Student: Which surface of the target does this binder cover?

Tutor: A patch of a type II toxin-antitoxin system VapC family toxin from a Chloroflexia bacterium. It spans a proline-rich loop and neighbouring helices, where hydrophobic side chains lie among arginines and lysines. All structures and binding effects we discuss are computed, and none is measured.

Student: The target sequence is: MIFLDANLFLRFLVPPESPELQRFAVQARSLWRGIRERTVRATTSEVVLHEVCYVLHSPRQYGYDVPKIVKAVTSLVMLPGLDFPSGDRDIYLRALDLWSQHPKLGFADSVIAARCERAGHELATFDRHFQDLSFLQLWQPASSGTDGT

The starting design, a 69-residue minibinder, is: GFDAEYIRKKIEEFEKEAENFETEDDFDFYDRMREFYEDLLMKENKSEEEKKLVKKLRELIDEFLEKFQ

How do they meet?

Tutor: The binder's second helix runs past the target's F12, P15 and P16 and offers acidic side chains to its R29 and R33. The third helix reaches the target's P15, Y64, K68 and A72. We compare each candidate with the parent, meaning the best design so far, and substitutions always refer to the binder.

Student: What does R34S+E66R do?

Tutor: Predicted affinity falls sharply. In the second helix, R34 hydrogen-bonds to the backbone of target R11 and F12 and lies against F12, P15 and R29. Serine only grazes R29. In the third helix, R66 keeps the contact with target K68 and adds a salt bridge to target D65. Serine may be too short to fill its site, but the two substitutions cannot be judged separately.

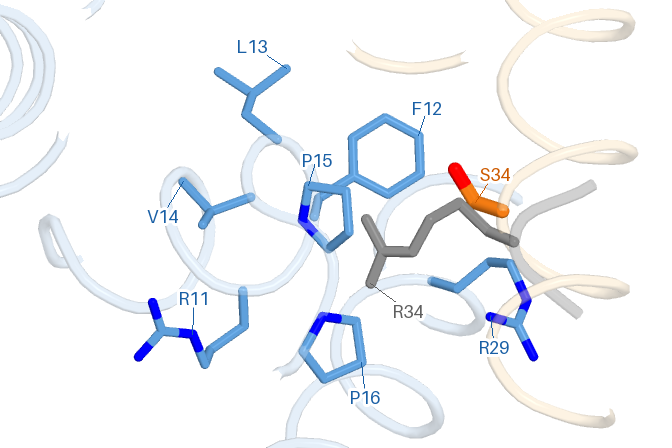
R34S near target R11, F12, P15 and R29, with the old side chain gray, the new one orange and target residues blue. Throughout, dashed lines are the polar contacts of just the one model drawn; the description keeps to bonds found in a majority of the models.

Student: And I61W+L65W?

Tutor: It is expected to be a much weaker binder. In the parent's third helix, I61 rests on target P15, and L65 on target Y64, K68 and A72. The candidate cannot be placed reliably, so its contacts are unknown. Two bulky indole rings may be more than this face can accommodate.

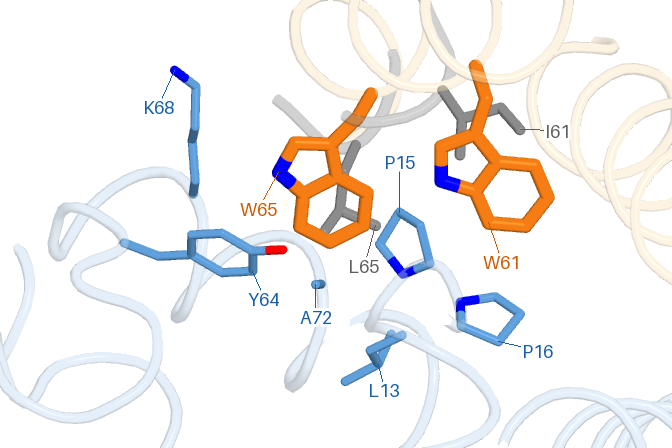
I61W+L65W beside target P15, Y64, K68 and A72.

Student: How does R34M+F68W fare?

Tutor: It is far inferior by the score. M34 retains only target P15 from arginine's contacts. In the binder's terminal loop, W68 trades phenylalanine's contact with target A72 for packing and a hydrogen bond at S75. Binder Y37 also loses its hydrogen bond to target P16. Either substitution, or both, could be responsible.

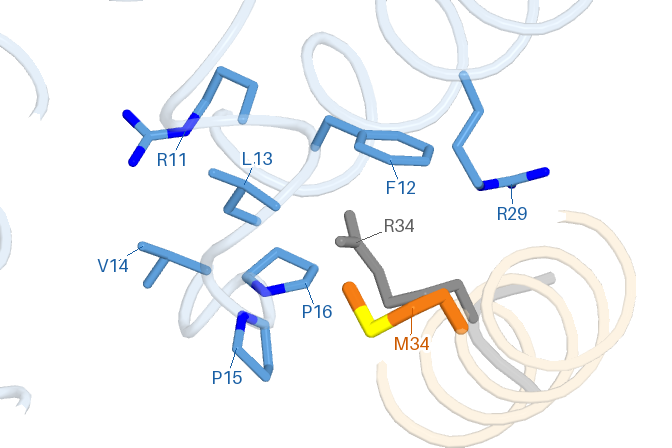
R34M among target R11, F12, P15 and R29.

Student: What about E38D+F68M?

Tutor: Predicted affinity rises, and this candidate becomes the parent. In the second helix, E38 lies against target P16, Q22, A25 and R29. The shorter D38 keeps the P16 contact and the salt bridge to R29, and gains a backbone hydrogen bond with Q22. M68 leaves target A72 and just brushes K71 and S75. Aspartate may hold the charge in a better-fitting form, though neither substitution is tested alone.

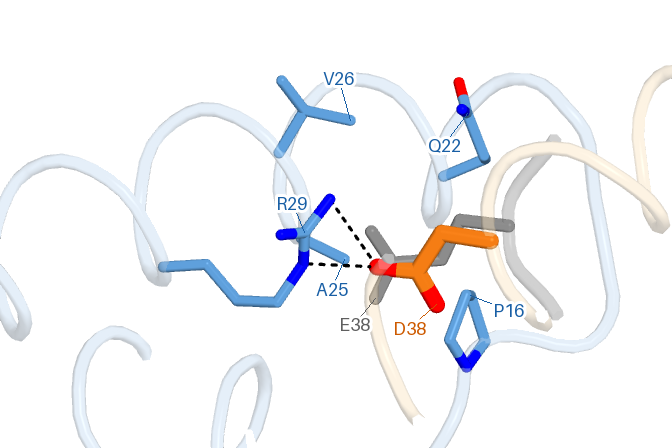
E38D with target P16, Q22, A25 and R29.

Student: What happens with Y30H?

Tutor: The design is predicted to bind far more weakly. Y30, in the second helix, sits against target F12 and hydrogen-bonds to the backbone of F12 and L13. Histidine keeps the packing but makes neither bond, probably because it cannot reach as far as the tyrosine hydroxyl. New contacts from the third helix do not compensate.

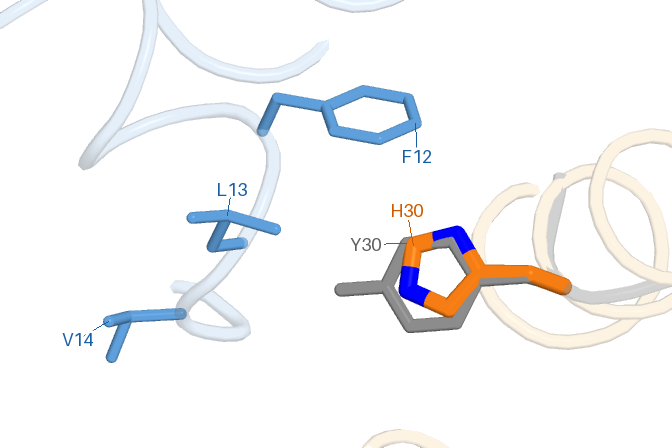
Y30H next to target F12, L13 and V14.

Student: And D38I+E66Y?

Tutor: Predicted affinity drops steeply, and no dependable binding arrangement emerges. Isoleucine cannot reproduce D38's salt bridge to target R29. Tyrosine replaces a glutamate that touches target K68 but sits near the like-charged target D65. Losing the acid at 38 is a plausible cause, although the pairing leaves that open.

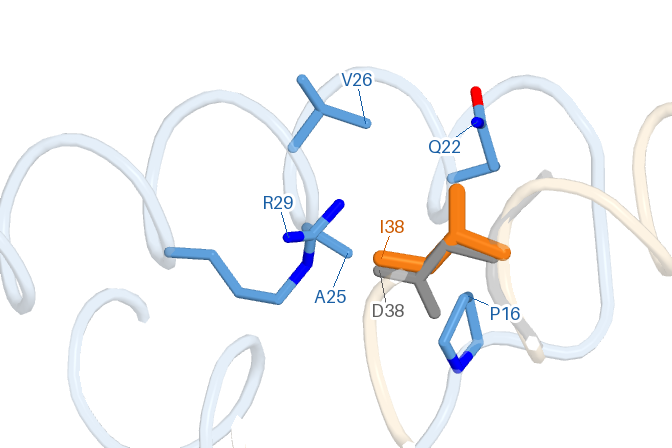
D38I laid onto the parent's pose, near target P16, Q22 and R29.

Student: What does Y37H change?

Tutor: By the score, very little, so the parent stays. Histidine in this second-helix position still covers target P15 and P16, but lacks tyrosine's hydrogen bond to the P16 backbone. Binder R58 gains bonds to the backbone of both prolines. Aromatic rings often pack well against proline, which may be what matters here.

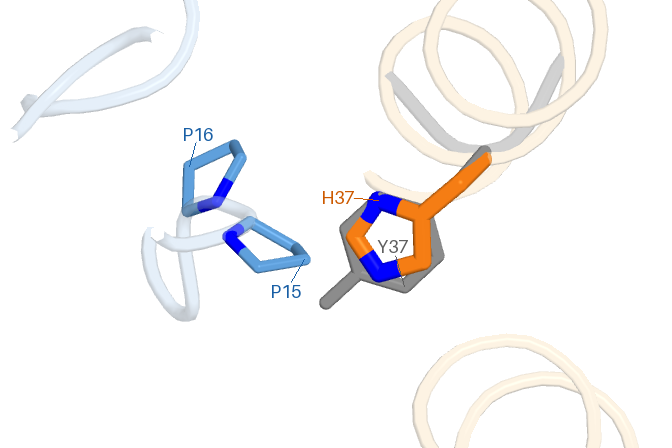
Y37H against target P15 and P16.

Student: How about D38L?

Tutor: A much weaker binder is expected. There is no trustworthy pose to inspect, but leucine has no charge to pair with target R29. This time the substitution stands alone, and together with the isoleucine result it suggests that position 38 needs an acid more than hydrophobic bulk.

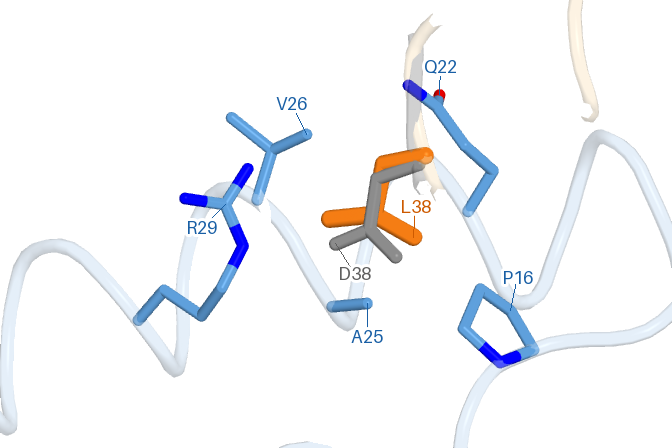
D38L laid onto the parent's pose, beside target P16, Q22 and R29.

Student: And Y30I?

Tutor: This candidate is far inferior by the score, and its placement on the target is uncertain. Isoleucine has neither the ring that meets target F12 nor the hydroxyl to reach the backbone there. Since histidine also does poorly, the site seems to favor tyrosine's combination of length and a polar tip.

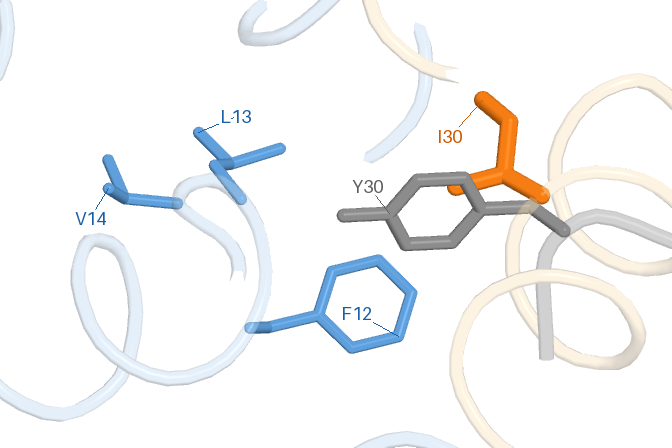
Y30I near target F12, L13 and V14.

Student: What comes of D62I?

Tutor: It is predicted to bind more tightly, so D62I joins E38D and F68M in the parent. D62, in the third helix, makes only a backbone hydrogen bond with target K68. Isoleucine nestles against target P15, Y64 and K68, whose rings and aliphatic stem plausibly suit a nonpolar neighbour. Binder E63 gains a salt bridge to K68, and binder R58 and I61 gain contacts with P15. Binder Y30 gives up its bond to target L13 but keeps the one to F12.

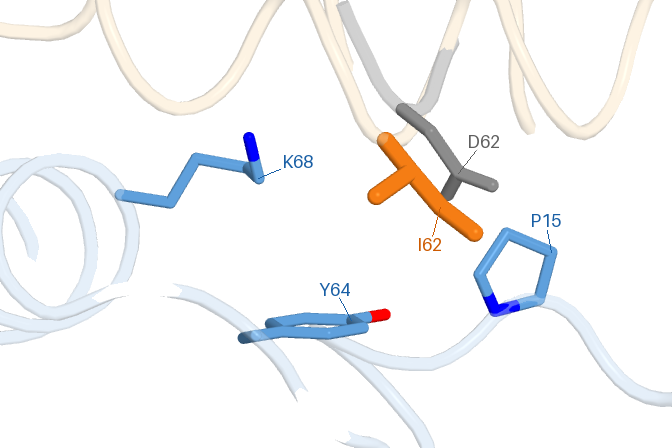
D62I among target P15, Y64 and K68.

Student: What is the effect of E66G?

Tutor: Predicted affinity is about the same, and the parent is kept. E66 now touches target P67 and K68 and forms a salt bridge with the lysine, while glycine scarcely reaches K68 and K71. Perhaps losing that attraction is offset by removing the repulsion from target D65.

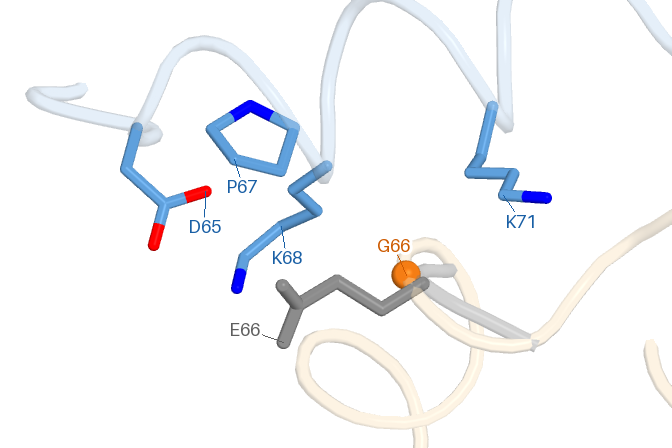
E66G beside target D65, P67, K68 and K71.

Student: And R34M by itself?

Tutor: It is roughly level with the parent by the score and is not adopted. Methionine loses the bonds to the backbone of target R11 and F12, but still lies along P15 and R29, without putting a positive charge beside R29. A long side chain may therefore be enough. That casts suspicion on F68W in the earlier pair, though the parent differs and M34 misses R29 in that candidate.

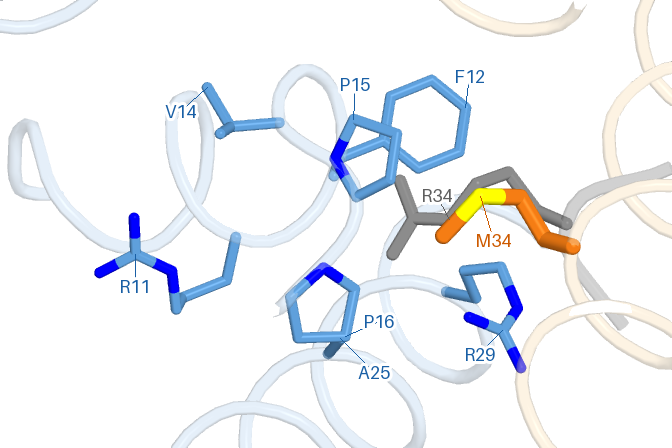
R34M with target R11, F12, P15 and R29.

Student: How does D25T+M68L do?

Tutor: Predicted affinity falls. In a binder loop, D25 forms a salt bridge with target R36, whereas threonine finds no lasting partner. L68 packs against target A72 and replaces methionine's packing on S75 with a backbone hydrogen bond. Binder D28 picks up R36, and binder F27 exchanges target W32 and R33 for S75 and L76. R34M alone brings similar shifts at no clear cost, so the contacts do not settle the cause.

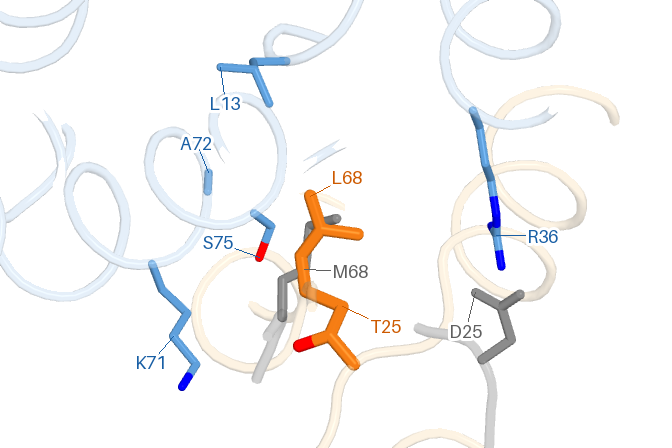
D25T+M68L near target R36, A72 and S75.

Student: What if we combine Y37H+E66G?

Tutor: Predicted binding is essentially unchanged, and neither is carried forward. H37 stays on target P15 and P16 without the hydrogen bond, G66 only skims target K68 and K71, and binder E63 loses its salt bridge to K68. Substitutions tolerated separately appear tolerated together.

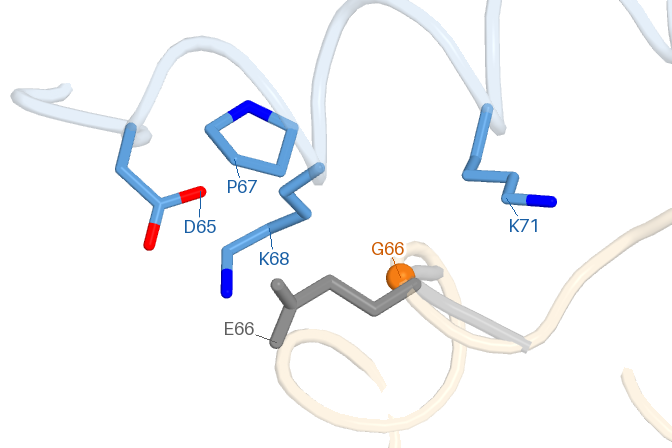
E66G near target D65, P67, K68 and K71.

Student: And D3T+E66G?

Tutor: It is expected to bind about as well as the parent, which remains in place. Position 3 lies in a binder loop, where neither side chain holds a target contact. G66 again gives up the salt bridge to target K68, as does binder E63, suggesting that these charge pairs add little overall.

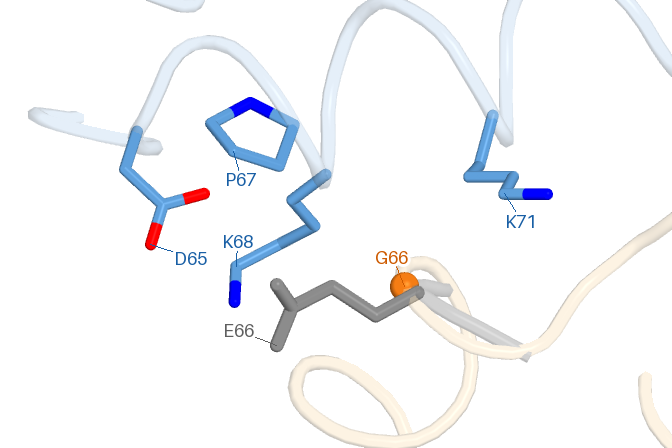
E66G alongside target D65, P67, K68 and K71.

Student: What about Y37F+I61V?

Tutor: Predicted affinity holds about steady, so the parent is retained. F37 covers target P15 and P16 without tyrosine's hydrogen bond, and the smaller V61 still reaches P15. As with histidine, a ring at 37 seems sufficient.

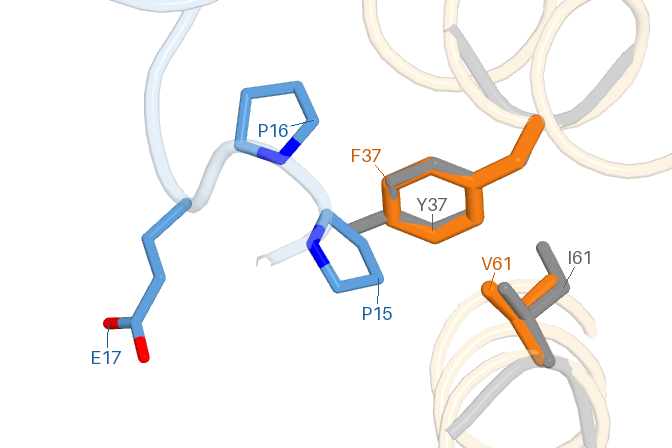
Y37F+I61V around target P15, P16 and E17.

Student: Which design is best overall?

Tutor: The one carrying E38D+D62I+F68M, which is predicted to bind far more tightly than the starting design and has a confidently modelled interface.

Its sequence is: GFDAEYIRKKIEEFEKEAENFETEDDFDFYDRMREFYDDLLMKENKSEEEKKLVKKLRELIIEFLEKMQ

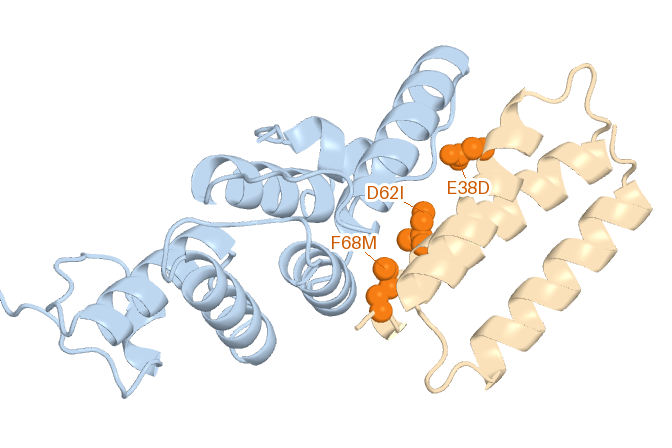
The whole final complex, with the target pale blue, the binder pale orange and the side chains from E38D, D62I and F68M as orange spheres.

Student: So what does this target want from a binder?

Tutor: The predictions most clearly favor tyrosine at binder position 30, reaching the backbone of target F12; an acid at 38, paired with target R29; and isoleucine over aspartate at 62, against target P15, Y64 and K68. They also support a long side chain at 34 and an aromatic ring at 37, over the target's prolines. Binder F27 packs around target F12 and W32, and binder D31 pairs with target R29 and R33, though neither is varied. Position 66 tolerates losing its side chain, and 61 accepts valine.

The predictions argue against histidine or isoleucine at 30 and branched hydrophobic residues at 38. From paired substitutions only, they also advise caution with serine at 34, with D25T+M68L, and with tryptophan at 61, 65 or 68.